# Nanobody candidates against a bacterial ribonuclease P protein

## The site and its chemical problem

The target is the protein component of ribonuclease P from a Bacteroidales bacterium, a partner of the RNA that trims precursor tRNAs. The binder is a nanobody, a single antibody domain that makes contact mainly through three loops, CDR1 to CDR3.

Target sequence: MRLFFGKSEKLTSEKEIDQLFLKGRSSFLYPIKSIYLINEEEATGSRVLITVSKKNLKNASDRNLVKRRLREAYRINSHQLKETLTEKNLNISLAFIYSSSKIISFDKIETLVIKHLSNLTAIIEKRE

Starting binder sequence: EVQLVESGGGLVQAGGSLRLSCVASGITLNGLFNAWYRQPPGNERDWVATIGLASTAYADSVKGRFTVSRDNAKNTLYLQMNSLEPEDTATYYCWDFINEIWGQGTLVTVSS

Predicted starting complex, target first:
Amino acid sequence: MRLFFGKSEKLTSEKEIDQLFLKGRSSFLYPIKSIYLINEEEATGSRVLITVSKKNLKNASDRNLVKRRLREAYRINSHQLKETLTEKNLNISLAFIYSSSKIISFDKIETLVIKHLSNLTAIIEKRE
Amino acid sequence: EVQLVESGGGLVQAGGSLRLSCVASGITLNGLFNAWYRQPPGNERDWVATIGLASTAYADSVKGRFTVSRDNAKNTLYLQMNSLEPEDTATYYCWDFINEIWGQGTLVTVSS
């Protein structure tokens, strides 16, 4: 199976989304916020929610553009995180939230997503 | 443009009830995660209750007495507060996690 951001990687369960927002830990690298929660499930893997603040980007086409850029950045840069989750036998829920009135370039979005993922991977690696 | 406006606060005797409302404009409150917080005089803002897509959650201090609900047709978040105690005295705020906005707050004072 080719690695891509498909339906098995989308966080769609309302209960899981609620738990992520209620119990998750956040990190903010302007203008991208990440939230993660390590799940008690036995299956390894990750599910991701990507959302864009309507307060900041009122135009639906602009929000969809930013969502596509975030998804692509995650898809091409999540390999190390996924390997680490498999090695640790862990499952996570993850969200990216975009909080700017300006649309930034894919290169900038990718740089920030890489940093979020690198920081998260380091946290997971230190877990016993 | 994008606002949350709380109302329904006031003075109430211990054991009484109040219903707080939070009306949103410029956003739809069906935005994944909404919450009530409160700030007692001279203290930090404390979490009270959360309503998500499928569930609700409450701080231990209010569980069983407070009920959070959301009316999508009215774009309004509610906090029903029963069996109020003096320790519930605070300014109550609603919050939208996705848009990271607070309302102006509504003061609840519970006298003994």

Residues are numbered sequentially along each chain shown, not by an antibody scheme.

The site mixes three kinds of chemistry in a small area. Target helices present the acids Glu14 and Asp18 beside the nonpolar Ile17, Phe21 and Leu22. Nearby lie strand residues, including Lys33 and Thr51, and a loop carrying Ser53, Lys54 and Lys55. A binder must cover the greasy centre while satisfying acids on one side and lysines on the other.

In the starting model, CDR2 meets the acidic helix, CDR1 meets Phe21 and Leu22, and CDR3 spans Phe21, Lys33 and the lysine loop. Structures and effects alike are computed, not measured: they are plausible predictions that no experiment has checked. Each candidate is compared with the parent sequence, the best found so far, which changes only when a candidate improves on it.

## CDR2 and CDR3: helix, strand and lysine loop

The first candidate carries L53N in CDR2. Leu53 lies against target Glu14 and Ile17, and its backbone hydrogen-bonds to Asp18. The change is predicted to be harmful, and the parent sequence stays. The model does not place Asn53 reliably; a likely reason is that a polar side chain suits nonpolar Ile17 less well.

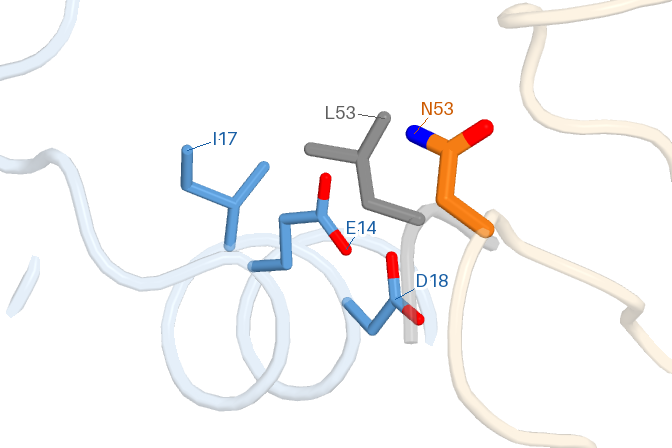
L53N in close-up, with the old side chain gray, the new one orange and target residues Glu14, Ile17 and Asp18 blue. Each close-up shows one of several predicted models, with close polar atoms joined by dashes; the discussion ignores those that don't recur across predictions.

The next candidate joins G26F in CDR1 to F97L and I98W in CDR3. Gly26 has no steady target contact, while Phe97 and Ile98 both rest on target Phe21. Together the changes are predicted to be harmful, so the parent is kept. None of the new side chains settles into a dependable position, and the result cannot be assigned to any one of them.

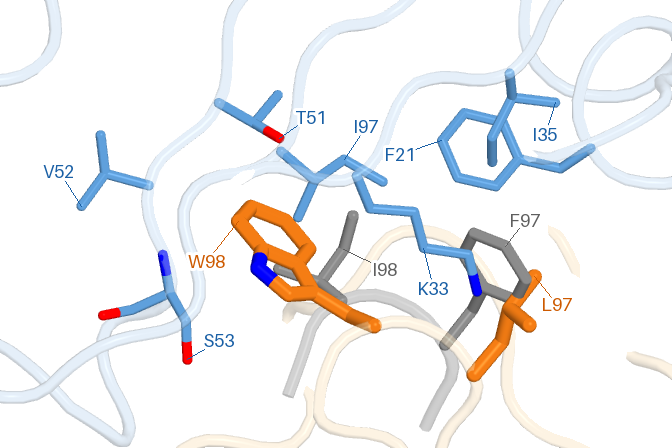
F97L and I98W in close-up, near target residues Phe21, Lys33, Thr51 and Ile97.

L53N returns in the next candidate, now with A54H and E100Q. Leu53 has the contacts described above; Ala54 touches target Glu14 and gives a backbone hydrogen bond to Asp18; Glu100 forms a salt bridge with target Lys33. The modelled interface deteriorates, and the parent is unchanged. No trustworthy new contacts emerge. L53N is already predicted to be harmful alone, and E100Q removes the charge that pairs with Lys33, but their shares cannot be separated.

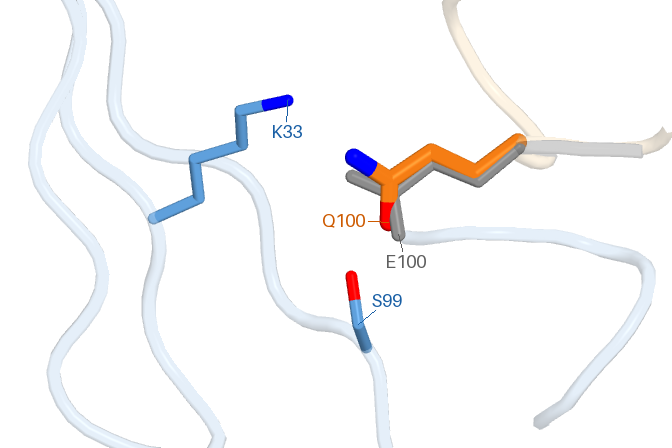
E100Q in close-up, laid onto the earlier design's pose, with target residues Lys33 and Ser99.

N99Y alters the CDR3 residue facing the lysine loop. Asn99 hydrogen-bonds to target Ser53 and to the backbone of Lys54 and Lys55, and also packs against Lys55. This change is predicted to be harmful and is not carried forward. Where Tyr99 would sit remains unclear, though its larger aromatic side chain probably cannot replace the compact amide's hydrogen bonds.

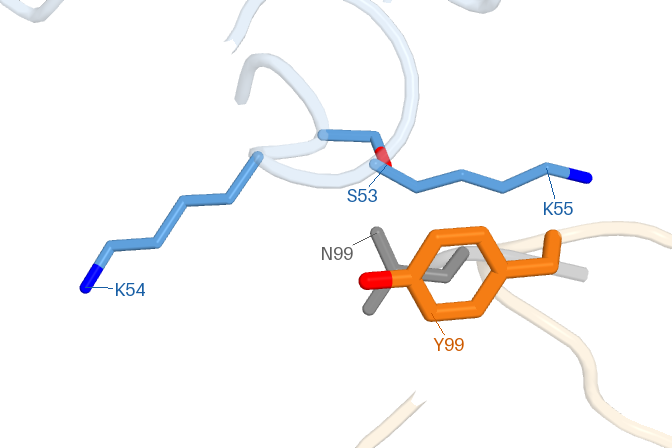
N99Y in close-up, with target residues Ser53, Lys54 and Lys55.

I98F tests a neighbouring position, where Ile98 sits against target Phe21. The modelled interface deteriorates, and isoleucine stays in the parent. The model offers no firm placement for Phe98; the bulkier ring may simply fit less well here.

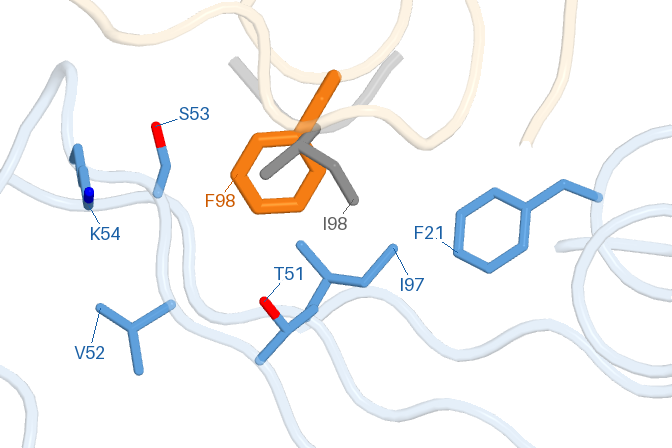
I98F in close-up, near target residues Phe21, Thr51, Ser53 and Ile97.

## Gly52, Phe33 and Ala54

G52R places a long, positively charged side chain in CDR2, where Gly52 only grazes target Asp18. The change is predicted to be very harmful, and the parent stands. Arg52 has no reliable modelled position. Opposite charge alone might seem to favour arginine beside Asp18, so its size is the likelier problem.

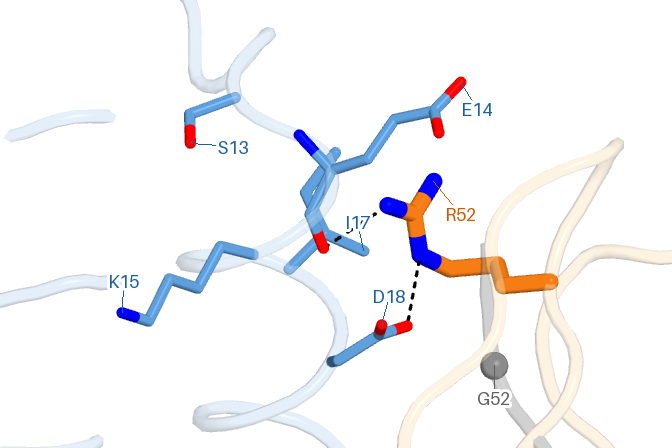
G52R in close-up, with target residues Glu14, Lys15, Ile17 and Asp18.

F33A trims a large aromatic side chain in CDR1 to a methyl group. Phe33 packs against target Phe21 and Leu22. The change is predicted to be helpful, and Ala33 enters the parent sequence. Ala33 still touches Phe21 but no longer Leu22. The contact list does not explain the gain; relief of crowding is one possibility.

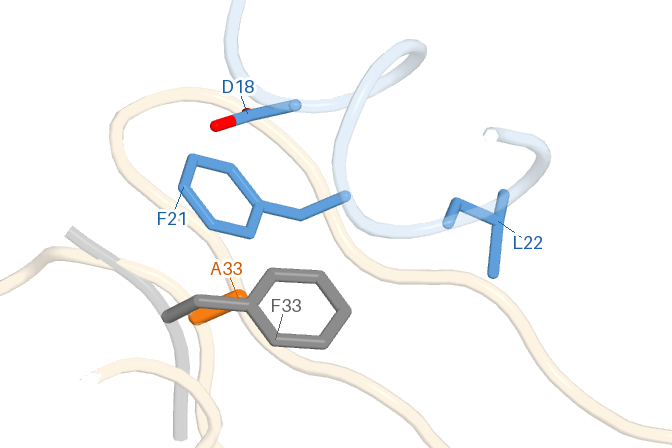
F33A in close-up, with target residues Asp18, Phe21 and Leu22.

A54F enlarges a CDR2 side chain. In the current parent model, Ala54 keeps its backbone hydrogen bond to target Asp18. The modelled interface deteriorates sharply, and alanine is retained. Phe54 cannot be placed with confidence, and its bulk probably disturbs this close approach to the helix.

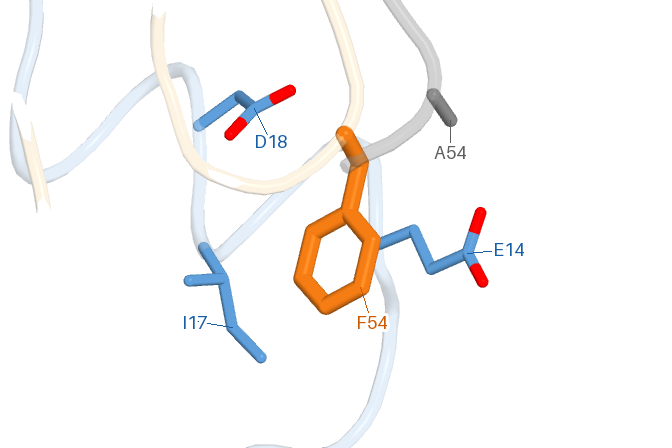
A54F in close-up, with target residues Glu14, Ile17 and Asp18.

## CDR3 at the lysines, CDR2 at the acids

N99D exchanges an amide for an acid of nearly the same size. Asn99 hydrogen-bonds to target Ser53 and the Lys55 backbone, and packs on Lys55. The change is predicted to be helpful, so Asp99 joins the parent. It keeps those contacts and adds hydrogen bonds to the Lys54 backbone and, from its own backbone, to Lys55. Elsewhere, binder Ile27 now meets Lys54 and Ile98 meets Thr51. A negative charge beside two lysines is a likely contributor.

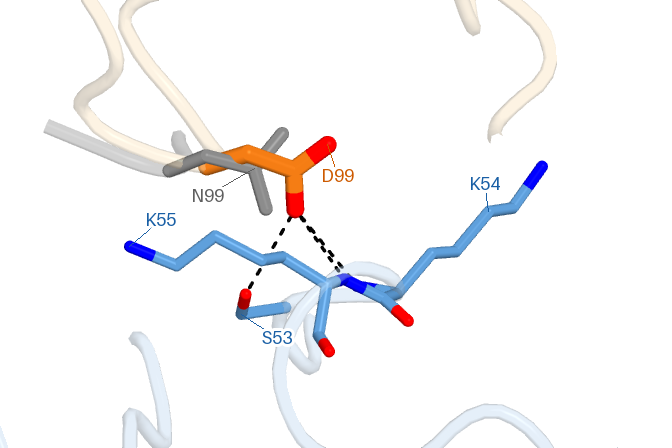
N99D in close-up, with target residues Ser53, Lys54 and Lys55.

G52L puts a nonpolar side chain at the glycine that grazes target Asp18. It is predicted to be very harmful, and the parent is unchanged. Leu52 does pack against Asp18, but binder Ala57 loses its contact with target Leu22. A greasy side chain against an acid is probably a poor exchange for that contact.

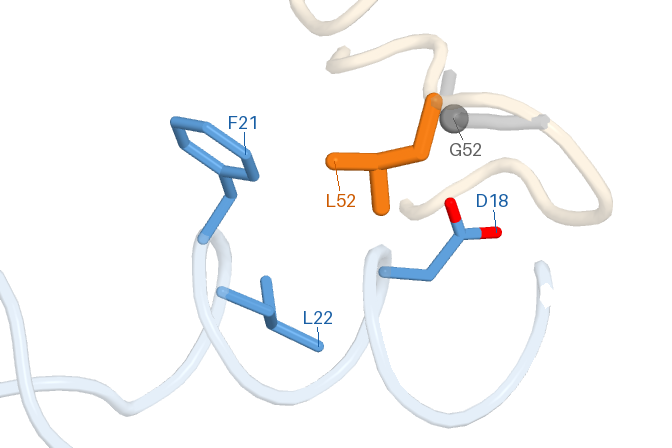
G52L in close-up, with target residues Asp18, Phe21 and Leu22.

D99S keeps a small polar side chain at position 99 but removes the charge. Asp99 has the hydrogen bonds to target Ser53, Lys54 and Lys55 described above, along with packing on Lys55. The modelled interface deteriorates, and aspartate stays. Ser99 retains only the packing on Lys55, while Ile27 and Ile98 lose their contacts with Lys54 and Thr51. Serine is probably too short, and lacks the charge, to do aspartate's work.

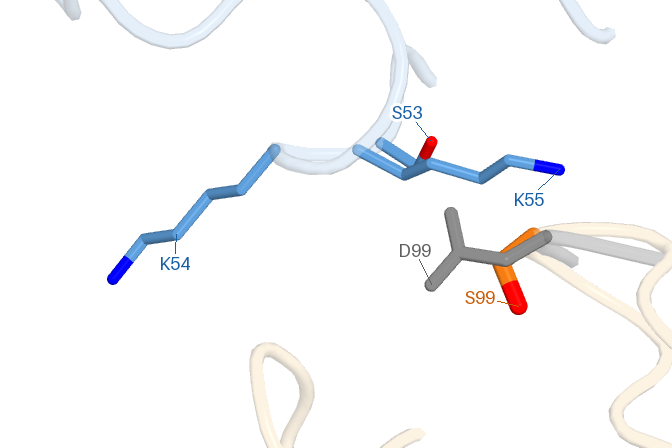
D99S in close-up, with target residues Ser53, Lys54 and Lys55.

S55H affects a CDR2 residue that hydrogen-bonds to target Asp18 through both its backbone and its side chain. The change is predicted to be very harmful, and serine remains. Yet His55 keeps both kinds of hydrogen bond and adds packing on Lys15 and Asp18. The contacts therefore do not account for the loss, though the larger ring may carry a cost they do not show.

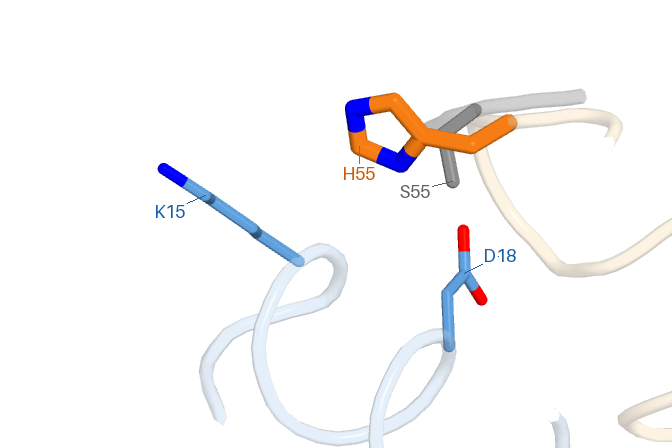
S55H in close-up, with target residues Lys15 and Asp18.

## Three loops around the hydrophobic centre

The next candidate combines N34L in CDR1 with L53I and A54S in CDR2. Asn34 has no steady target contact; Leu53 packs on target Glu14 and Ile17; Ala54 packs on Glu14; and both CDR2 residues give backbone hydrogen bonds to Asp18. The modelled interface improves, and all three changes enter the parent. Ile53 preserves its predecessor's contacts, Leu34 still makes none, and Ser54 adds a side-chain hydrogen bond to Asp18. That bond may help, but the three contributions are not separated.

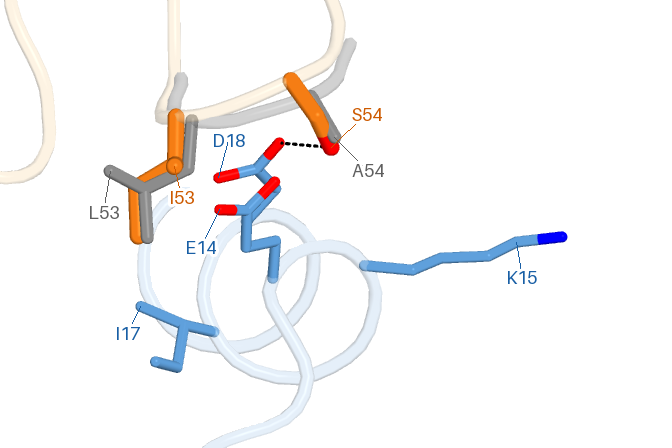
L53I and A54S in close-up, with target residues Glu14, Lys15, Ile17 and Asp18.

F97E swaps an aromatic side chain for an acid. In the current parent model, Phe97 no longer holds a steady target contact. The change is predicted to be harmless, with no clear gain or loss, so the parent keeps phenylalanine. Glu97 makes only marginal contact with target Phe21, Lys33 and Ile35. With so little resting on this position, its chemistry may matter less.

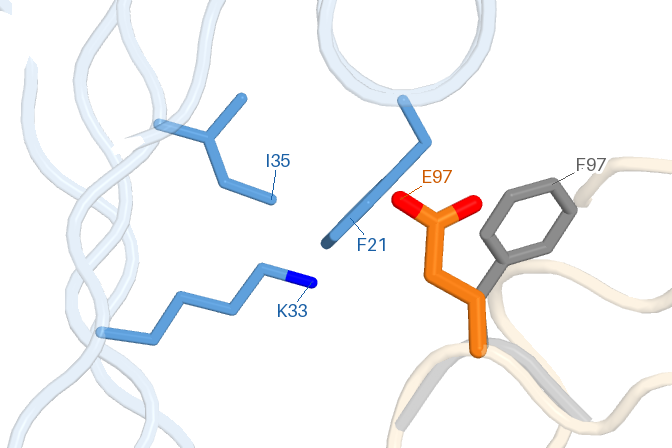
F97E in close-up, with target residues Phe21, Lys33 and Ile35.

L32G removes a whole CDR1 side chain, one that packs on target Phe21. This is predicted to be very harmful, and Leu32 stays. The model gives no dependable arrangement around Gly32. Loss of nonpolar cover over Phe21 is the likely cause.

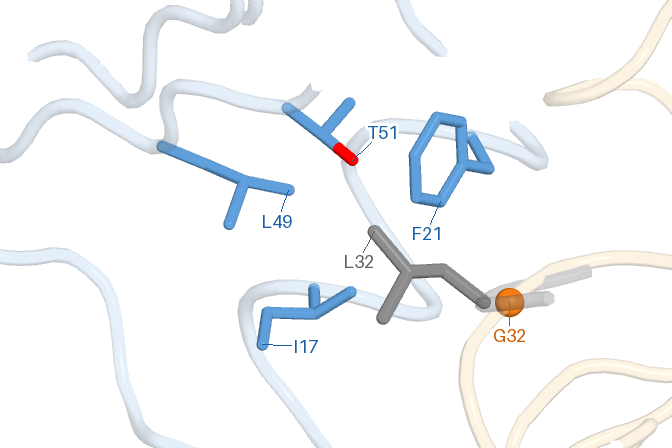
L32G in close-up, with target residues Ile17, Phe21, Leu49 and Thr51.

I27W/A33I/D99Y changes two CDR1 residues and one in CDR3. Ile27 packs on target Lys54 and Lys55, Ala33 touches Phe21, and Asp99 holds Ser53 and the lysine loop. Together they are predicted to be very harmful, and the parent is kept. None of the three new residues is confidently positioned. D99Y gives up the acid beside the lysines, but the individual effects remain unknown.

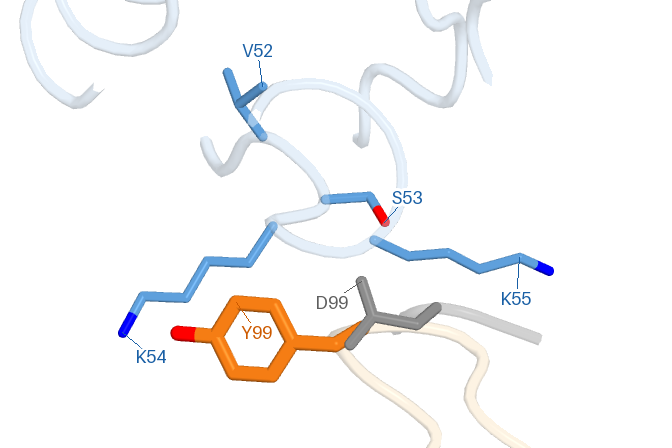
D99Y in close-up, with target residues Val52, Ser53, Lys54 and Lys55.

N30T/I98E/D99E follows. Asn30 lacks a steady target contact, Ile98 packs on target Phe21, Thr51 and Ile97, and Asp99 holds the lysine loop as before. The modelled interface deteriorates sharply, leaving the parent intact. Again the new side chains have no clear placement. I98E puts a charge among largely nonpolar contacts, a plausible problem, but the combination does not isolate it.

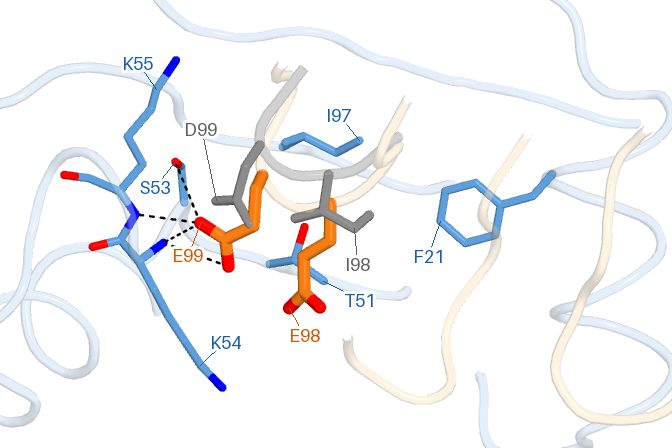
I98E and D99E in close-up, with target residues Phe21, Thr51, Lys54, Lys55 and Ile97.

G52N offers a modest polar side chain where glycine grazes target Asp18. The change is predicted to be very harmful, and glycine remains. Asn52 finds no reliable position, which suggests that even a mid-sized side chain is too much here.

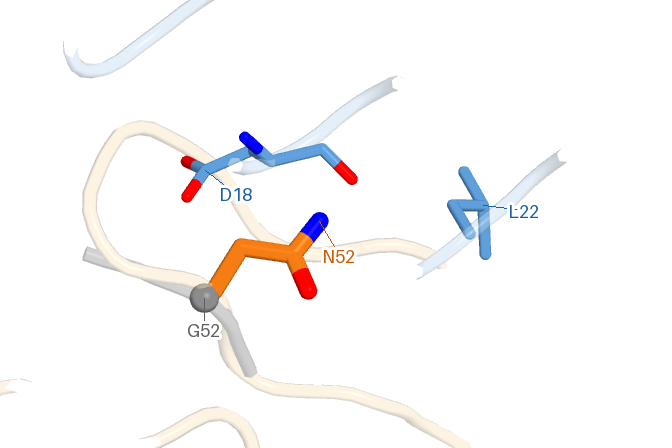
G52N in close-up, laid onto the earlier design's pose, with target residues Asp18 and Leu22.

## The resulting sequence

The best design is the parent sequence carrying F33A, N99D, N34L, L53I and A54S. It is predicted to be far better than the starting sequence, with moderate confidence in its modelled interface.

Best binder sequence: EVQLVESGGGLVQAGGSLRLSCVASGITLNGLALAWYRQPPGNERDWVATIGISSTAYADSVKGRFTVSRDNAKNTLYLQMNSLEPEDTATYYCWDFIDEIWGQGTLVTVSS

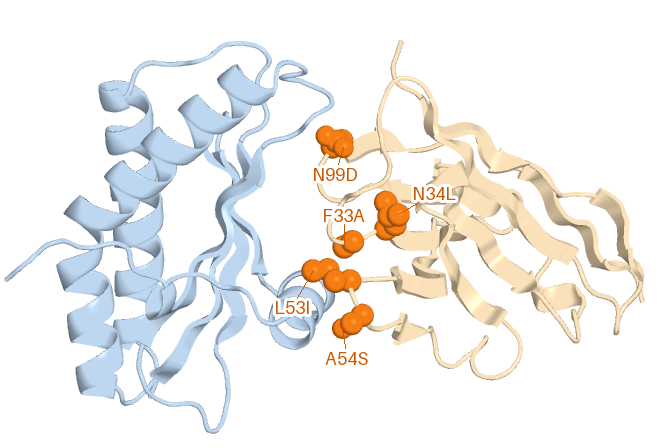
The whole final complex, with the target pale blue, the binder pale orange and the side chains that differ from the start shown as orange spheres.

## What this site asks of a binder

Against the acidic helix, the predictions favor a compact CDR2. Position 52 is best left as glycine: arginine, leucine and asparagine are each predicted to be very harmful. Position 53 favors a nonpolar side chain, leucine or isoleucine, over asparagine. Position 54 favors alanine or serine over phenylalanine, although serine's benefit is seen only alongside other changes. Serine is preferred to histidine at position 55, where it hydrogen-bonds to target Asp18.

Over target Phe21, the predictions favor keeping Leu32 and Ile98, with a small alanine at position 33. More bulk is not automatically better, as F33A and I98F both suggest. Position 97 appears tolerant, at least of glutamate.

At the lysine loop, aspartate is the preferred residue at position 99, ahead of asparagine, with serine worse than aspartate and tyrosine worse than asparagine. Glutamate there is seen only in a harmful combination, so its own effect is open. Glu100 is worth keeping for its modelled salt bridge with target Lys33, although its loss is never tested alone.

Overall, the predictions favor small residues close to the helix, nonpolar cover over Phe21 and a short acid beside the lysines. They advise against adding bulk at position 52 or 54, or removing the acid at position 99.